Q: The target is the (S)-ureidoglycine aminohydrolase cupin domain-containing protein from Rhodospirillales: MSAKLIRFGSNPPPVETGEPGNIVAGQPKTKLQNYYTDPTGQFFSGIWECSPGKWRVNYGEEEFCAILSGKAILTDSDGHAETFAAGDAFIIPKGFTGTWETVEAVRKWYAIFEPKS

The starting antibody Fv, with heavy (HC) and light (LC) chains each numbered sequentially, is: VH: EVQLVQSGAEVKKPGESLKISCKGSGYLLEYMYIGWVRQMPGKGLEWMGIIQVHKSDTRYSPSFQGQVTISADKSITTAYLQWSSLKASDTAMYYCARVIKTENGDLFVLWGQGTLVTVSS VL: DIVMTQTPLSSPVTLGQPASISCRSSQSLLNSNGVNALSWLQQRPGQPPRLLIYEASNRFSGVPDRFSGSGAGTDFTLKISRVEAEDVGVYYCMQTLQDPYTFGGGTKVEIK

Co-folded model of the target and the binder:
Amino acid sequence: MSAKLIRFGSNPPPVETGEPGNIVAGQPKTKLQNYYTDPTGQFFSGIWECSPGKWRVNYGEEEFCAILSGKAILTDSDGHAETFAAGDAFIIPKGFTGTWETVEAVRKWYAIFEPKS
Amino acid sequence: EVQLVQSGAEVKKPGESLKISCKGSGYLLEYMYIGWVRQMPGKGLEWMGIIQVHKSDTRYSPSFQGQVTISADKSITTAYLQWSSLKASDTAMYYCARVIKTENGDLFVLWGQGTLVTVSS
Amino acid sequence: DIVMTQTPLSSPVTLGQPASISCRSSQSLLNSNGVNALSWLQQRPGQPPRLLIYEASNRFSGVPDRFSGSGAGTDFTLKISRVEAEDVGVYYCMQTLQDPYTFGGGTKVEIK
């Protein structure tokens, strides 16, 4: 039996709410609609939103991001910063350490691979 | 498939301690909440409490406050339900469930297979 | 505590015919966002519960469209438009408006 395609926007999952850990500034609030988790529980994809704020990150997973709206700044441990806005796509590789700052409320598509330990 | 796997059935005597487990997989740890629900033989469902696995923050139903301990080990994405001294009235099926928090309330979106606990002398 | 009352206790149904289950809460389940914090669960014989409907009327992922929920405030209904053999089991309503979360007593659907 073959798997079926999943269109974002069709039969949306419930919107999960959250707040990042390790907040440096602001009171960022997140919303998550995870449309797909593969049978092994290692691949996730969906839509994420975040209000303005800044927090420290240490990625144990690989993440693809496509910014639909808003503005974010990611700064690595060496202090090198990059700004991403609507239409930008990027990878946050496993082992990335630094900060995520939502400057203008962000909406993005994501795909995440989280390896089992 | 995303699953919650509970520890196996238990047969115990009154006064004995017990700790049962609920292991989650395949979900983002910061969004992982586990609720515990009791189903006594031939009866309905009773909410016991909920834990946020990442922070070990717990809430208990008043009926279960002080009667059980809900805890977690985030390093293995496992929640626990524990009794220090079992009673015969603790005989029941115990379910864990993955709970997601939404702006409109909590949803119990995925349930473990259950752990049958039998307490008899 | 919010008391959840289900009727009927048992609903024998001919295959392919509809079933309707009522749930009444002792107080309104309408939250501050104007949404009812009411879920419907299915428990097939020997199985754990399964989420069917949330927010009174939204079908959860993977739930067949023969299941529908309606109602608001204190009165809610779960309908199965055409009962299939796999629909045998006990159905529970559940409120998550406030602690402690509470369930209805259950409604058994069975094939006659």

A: All structures and binding effects here are predicted, not measured.

Q: How would HC K101S change the interaction with the target?

A: It likely wouldn't, by prediction, so the starting design stays. In CDR-H3, Ser101 keeps the lysine's backbone hydrogen bond to target Thr17 and adds further bonding there. HC Lys55 gains a salt bridge to target Glu19 while HC Glu103 loses one to target Lys31, so the changes may cancel.

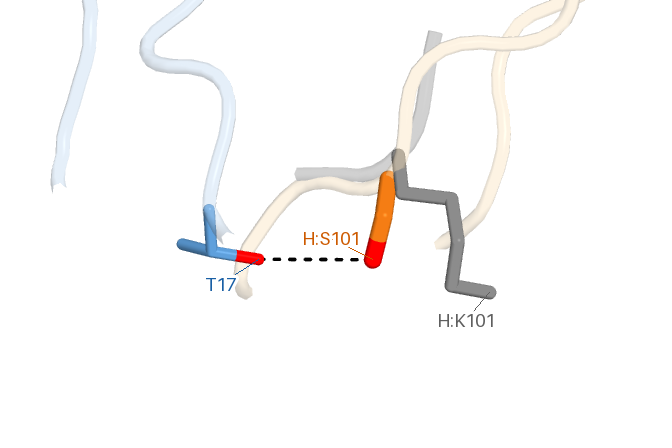
HC K101S beside target Thr17, with the old side chain gray, the new one orange and target residues blue. Only one of the repeated predictions is pictured each time, with dashes for its possible hydrogen bonds; the description keeps to bonds found in a majority of the models.

Q: Does binding rise after HC Y31F?

A: Yes, predicted binding rises, and this becomes the best design so far. In CDR-H1, Tyr31 rests against target Thr17 and Leu32 and hydrogen-bonds to Thr30. Phe31 gives up that bond but contacts those residues plus target Glu16, Gly18, Lys31 and Trp48. Its neighbours HC Tyr27 and Glu30 also gain contacts, suggesting that the loop settles more closely without the hydroxyl.

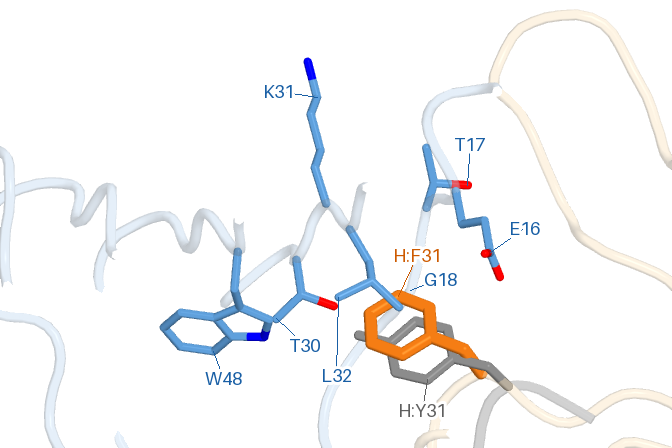
HC Y31F among target Glu16, Thr17, Gly18, Thr30, Lys31, Leu32 and Trp48.

Q: With Y31F carried forward, which way does HC K101S move binding?

A: Downward: predicted binding deteriorates. Serine retains the backbone bonds to target Thr17 and adds a side-chain bond, so the contacts don't explain the decline.

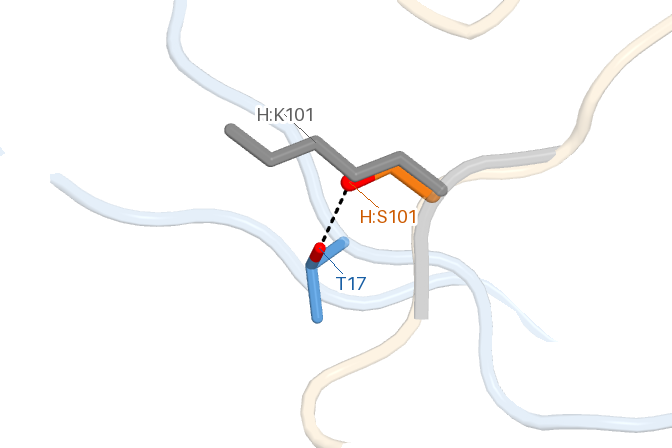
HC K101S next to target Thr17.

Q: What does HC L107V do to recognition of the target?

A: Recognition is predicted to suffer. Leu107 in CDR-H3 lies against target Pro14, which the shorter valine apparently cannot reach. HC Tyr27 and Glu30 also lose some packing.

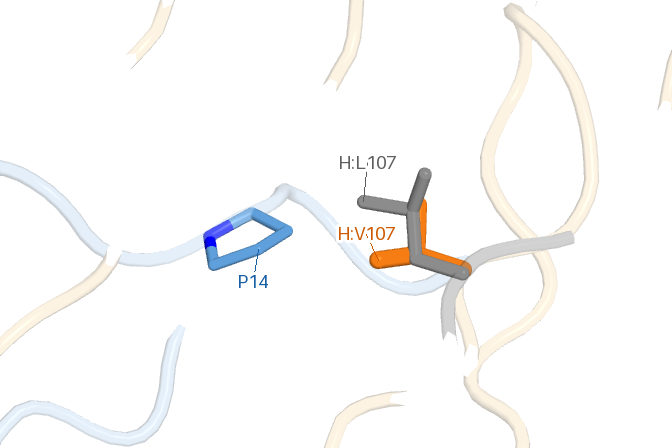
HC L107V near target Pro14.

Q: How would LC F60R change the interaction?

A: The prediction is for little change. Phe60 in CDR-L2 also touches target Pro14, whereas arginine makes no lasting contact, so this ring seems dispensable. With no gain, phenylalanine stays.

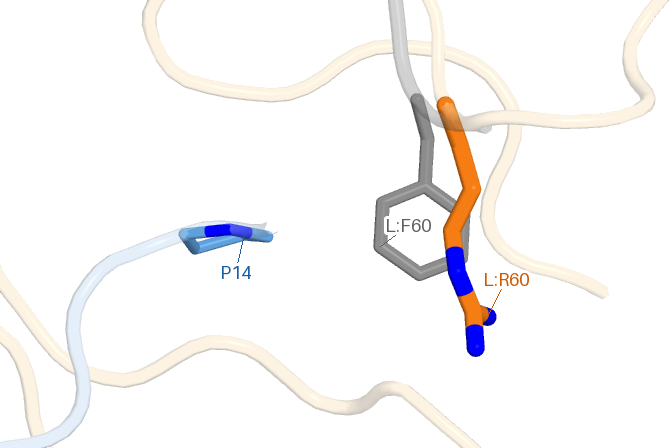
LC F60R near target Pro14.

Q: Does binding rise after HC I100A?

A: Yes, it is predicted to rise, and I100A joins Y31F in the best design so far. Ile100 in CDR-H3 contacts target Pro14 and Glu16, while alanine keeps only Glu16. Elsewhere, HC Glu1 gains backbone hydrogen bonds with target Asp38 and Pro39, and HC Phe31 loses touch with target Trp48. The smaller side chain may relieve crowding, though the local contacts alone don't account for the gain.

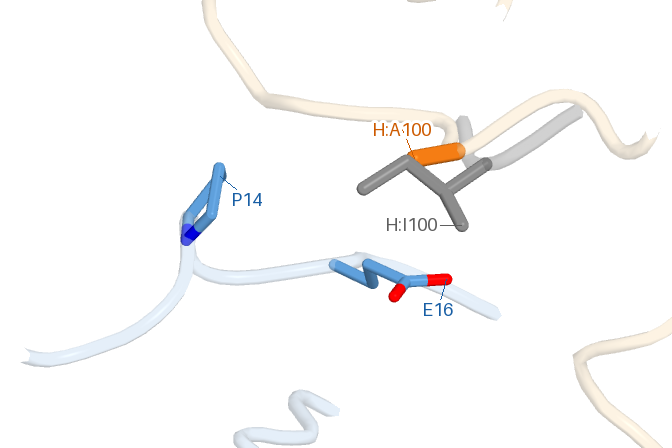
HC I100A with target Pro14 and Glu16.

Q: On that double mutant, which way does HC L107D move binding?

A: Downward, according to the prediction. Like valine, aspartate loses the leucine's contact with target Pro14. Both results suggest that this position needs a nonpolar side chain long enough to meet the proline ring.

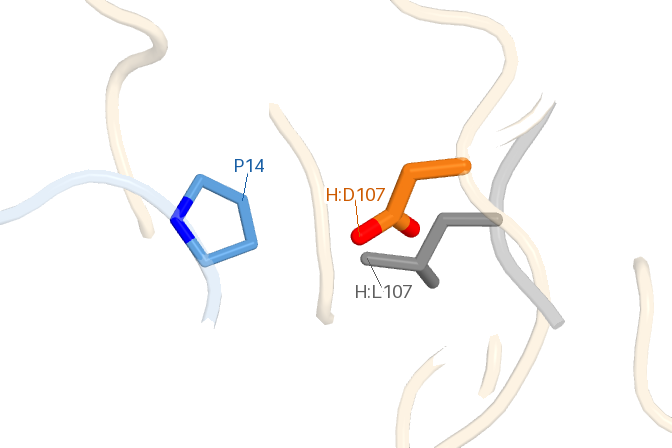
HC L107D near target Pro14.

Q: How does HC G26V affect recognition?

A: Predicted recognition suffers. The backbone of Gly26 in CDR-H1 hydrogen-bonds to target Thr37, but valine engages target Glu114 instead. HC Leu28 also comes away from target Phe44 and Ile112, and HC Glu1 loses its bond to target Asp38. Glycine may permit a loop shape that the branched valine cannot adopt.

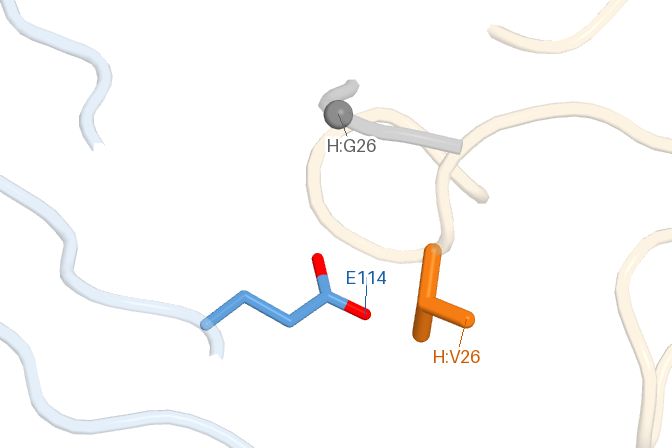
HC G26V near target Glu114, with the old binder overlaid on the new pose.

Q: How would LC Y101L change the interaction?

A: No change is expected, and the mutation is not kept. Neither tyrosine nor leucine at this CDR-L3 position holds a contact with the target.

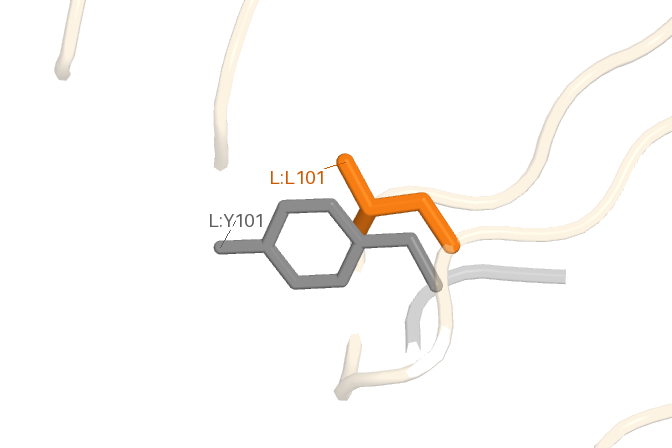
LC Y101L, with no target residue close enough to draw.

Q: Does binding rise after HC K55N?

A: No, predicted binding stays flat, so lysine remains. Lys55 in CDR-H2 forms a salt bridge with target Glu19, and asparagine offers no stable replacement. The bridge may contribute little, as is common when water competes for the charges.

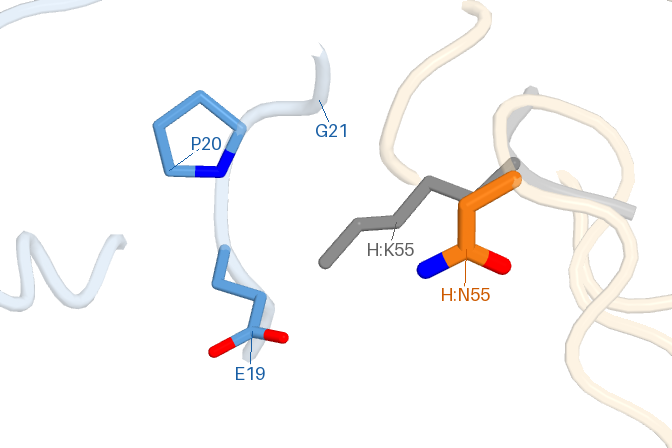
HC K55N near target Glu19, Pro20 and Gly21.

Q: For LC L97V, what is the direction of any change?

A: No shift is predicted either way, and leucine stays. This CDR-L3 residue makes no persistent target contact before or after shortening.

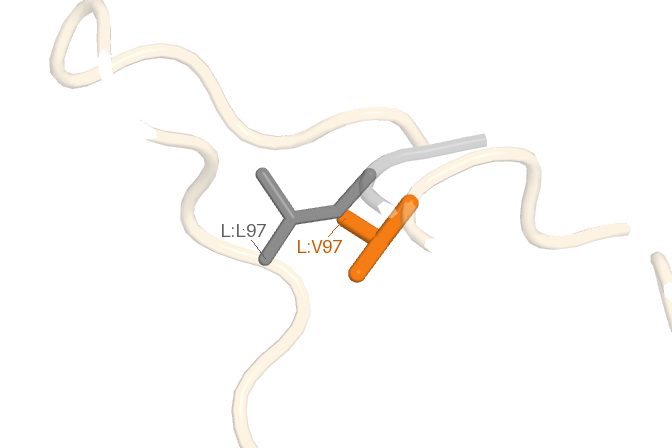
LC L97V, with no target residue within drawing range.

Q: Can you help me understand the effect of HC R98K on recognition?

A: Modelled recognition looks essentially the same, so arginine is retained. Both side chains form a salt bridge from the base of CDR-H3 to target Glu16, which suggests that either positive group serves.

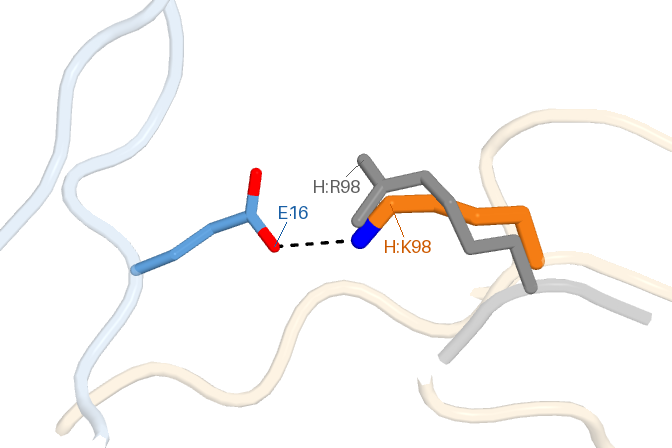
HC R98K with target Glu16.

Q: How would HC T102W change the interaction?

A: It is predicted to weaken it greatly. Thr102 in CDR-H3 only grazes target Pro14, Val15 and Thr17. Tryptophan presses against target Pro14 and Glu16, while HC Leu107, LC Tyr54 and LC Phe60 all lose their hold on Pro14. The bulky ring appears to displace the cluster around that proline.

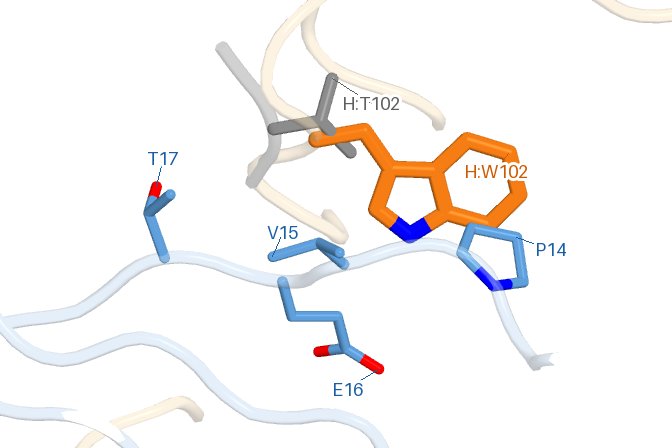
HC T102W with target Pro14, Val15, Glu16 and Thr17.

Q: Does binding rise after HC E30Y?

A: No, predicted binding falls. Glu30 in CDR-H1 fits against target Glu19 and Thr30, hydrogen-bonding to the Glu19 backbone and to Thr30. Tyrosine merely brushes target Glu19, Pro20, Gly21 and Val57. New packing by HC Phe31 and His54 apparently cannot make up for the lost bonds.

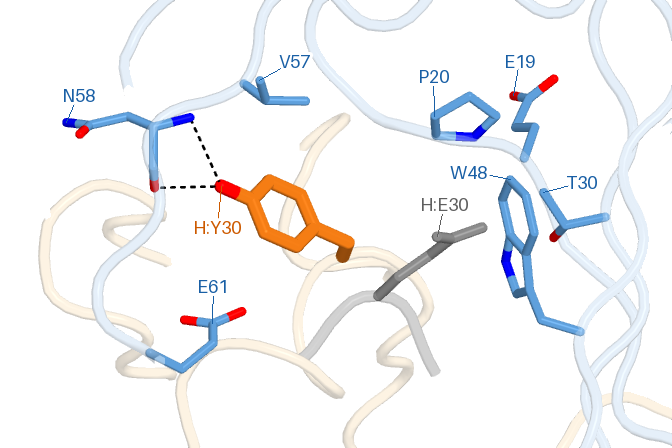
HC E30Y with nearby target residues, including Glu19, Pro20, Thr30 and Val57.

Q: Which way does binding move with HC T102E?

A: Sharply downward, in the prediction. Like threonine, glutamate only skims target Pro14 and Val15. HC Phe31 gains packing, but HC Glu1, Gly26 and Glu30 lose hydrogen bonds to target Asp38, Thr37 and Glu19, respectively. Taken with tryptophan, this suggests little room for a larger residue, and a negative charge near target Glu16 may add to the cost.

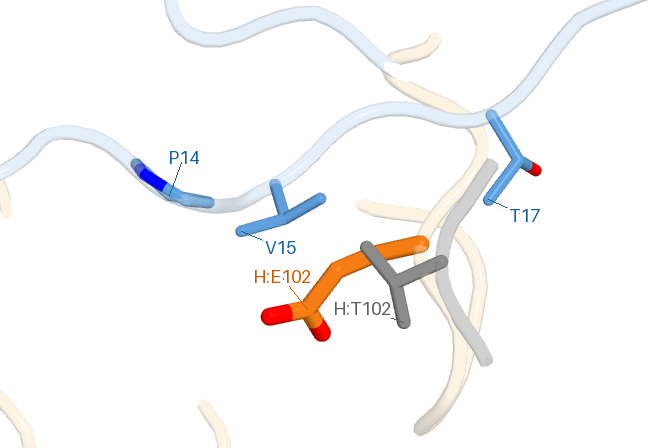
HC T102E near target Pro14, Val15 and Thr17.

Q: How does HC K101S affect recognition with both Y31F and I100A present?

A: Recognition is expected to suffer. Serine again adds a hydrogen bond to target Thr17, while HC Gly26 loses its bond to target Thr37. That loss does not accompany the earlier decline with serine, so the contacts offer no consistent explanation.

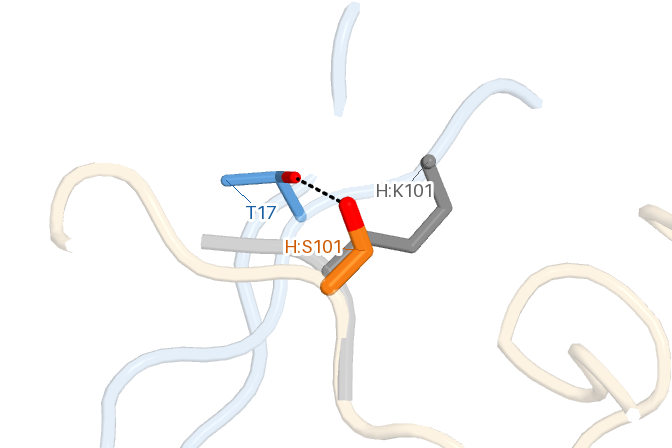
HC K101S alongside target Thr17.

Q: How would HC K55R change the interaction?

A: The computed interaction is about as strong, so the mutation is not kept. Arginine trades the salt bridge with target Glu19 for a hydrogen bond to the backbone of target Pro20. As with asparagine, the position appears tolerant.

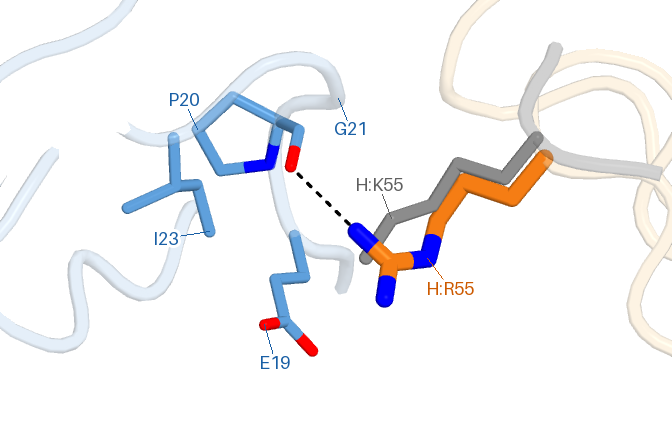
HC K55R near target Glu19, Pro20, Gly21 and Ile23.

Q: Which design is best overall?

A: The one carrying HC Y31F and I100A, which is predicted to bind far better than the start, with a confidently modelled interface: VH: EVQLVQSGAEVKKPGESLKISCKGSGYLLEFMYIGWVRQMPGKGLEWMGIIQVHKSDTRYSPSFQGQVTISADKSITTAYLQWSSLKASDTAMYYCARVAKTENGDLFVLWGQGTLVTVSS VL: DIVMTQTPLSSPVTLGQPASISCRSSQSLLNSNGVNALSWLQQRPGQPPRLLIYEASNRFSGVPDRFSGSGAGTDFTLKISRVEAEDVGVYYCMQTLQDPYTFGGGTKVEIK

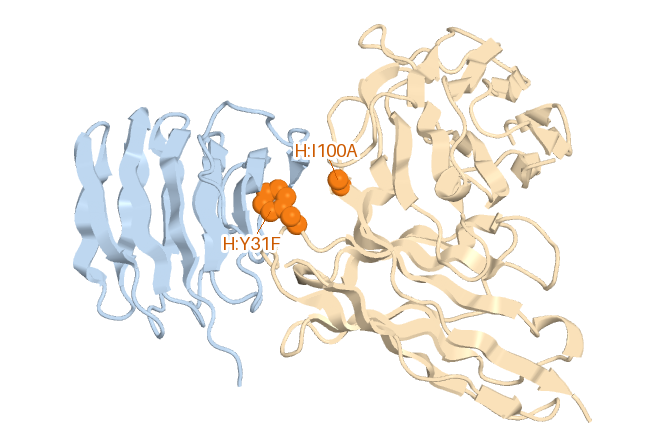
The final complex, with the target pale blue, the binder pale orange and the side chains that differ from the start as orange spheres.

Q: What does this target want from a binder?

A: The predictions favor an interface carried by CDR-H1 and CDR-H3. In CDR-H1, that means glycine at HC 26, a hydrogen-bonding glutamate at HC 30 and phenylalanine over tyrosine at HC 31, against target Glu16, Thr17 and Leu32. HC Tyr27 and Leu28 add packing around target Leu32, though no mutant tests them.

In CDR-H3, they favor a small alanine at HC 100, lysine over serine at HC 101, a compact threonine at HC 102 and a leucine at HC 107 that reaches target Pro14. Either arginine or lysine at HC 98 can pair with target Glu16. HC 55 and LC 60, 97 and 101 tolerate the substitutions tried, without gain.

The predictions argue against bulk or negative charge at HC 102, shorter side chains at HC 107, valine at HC 26 and tyrosine at HC 30. On this surface, a close fit appears to count for more than simply adding a hydrogen bond.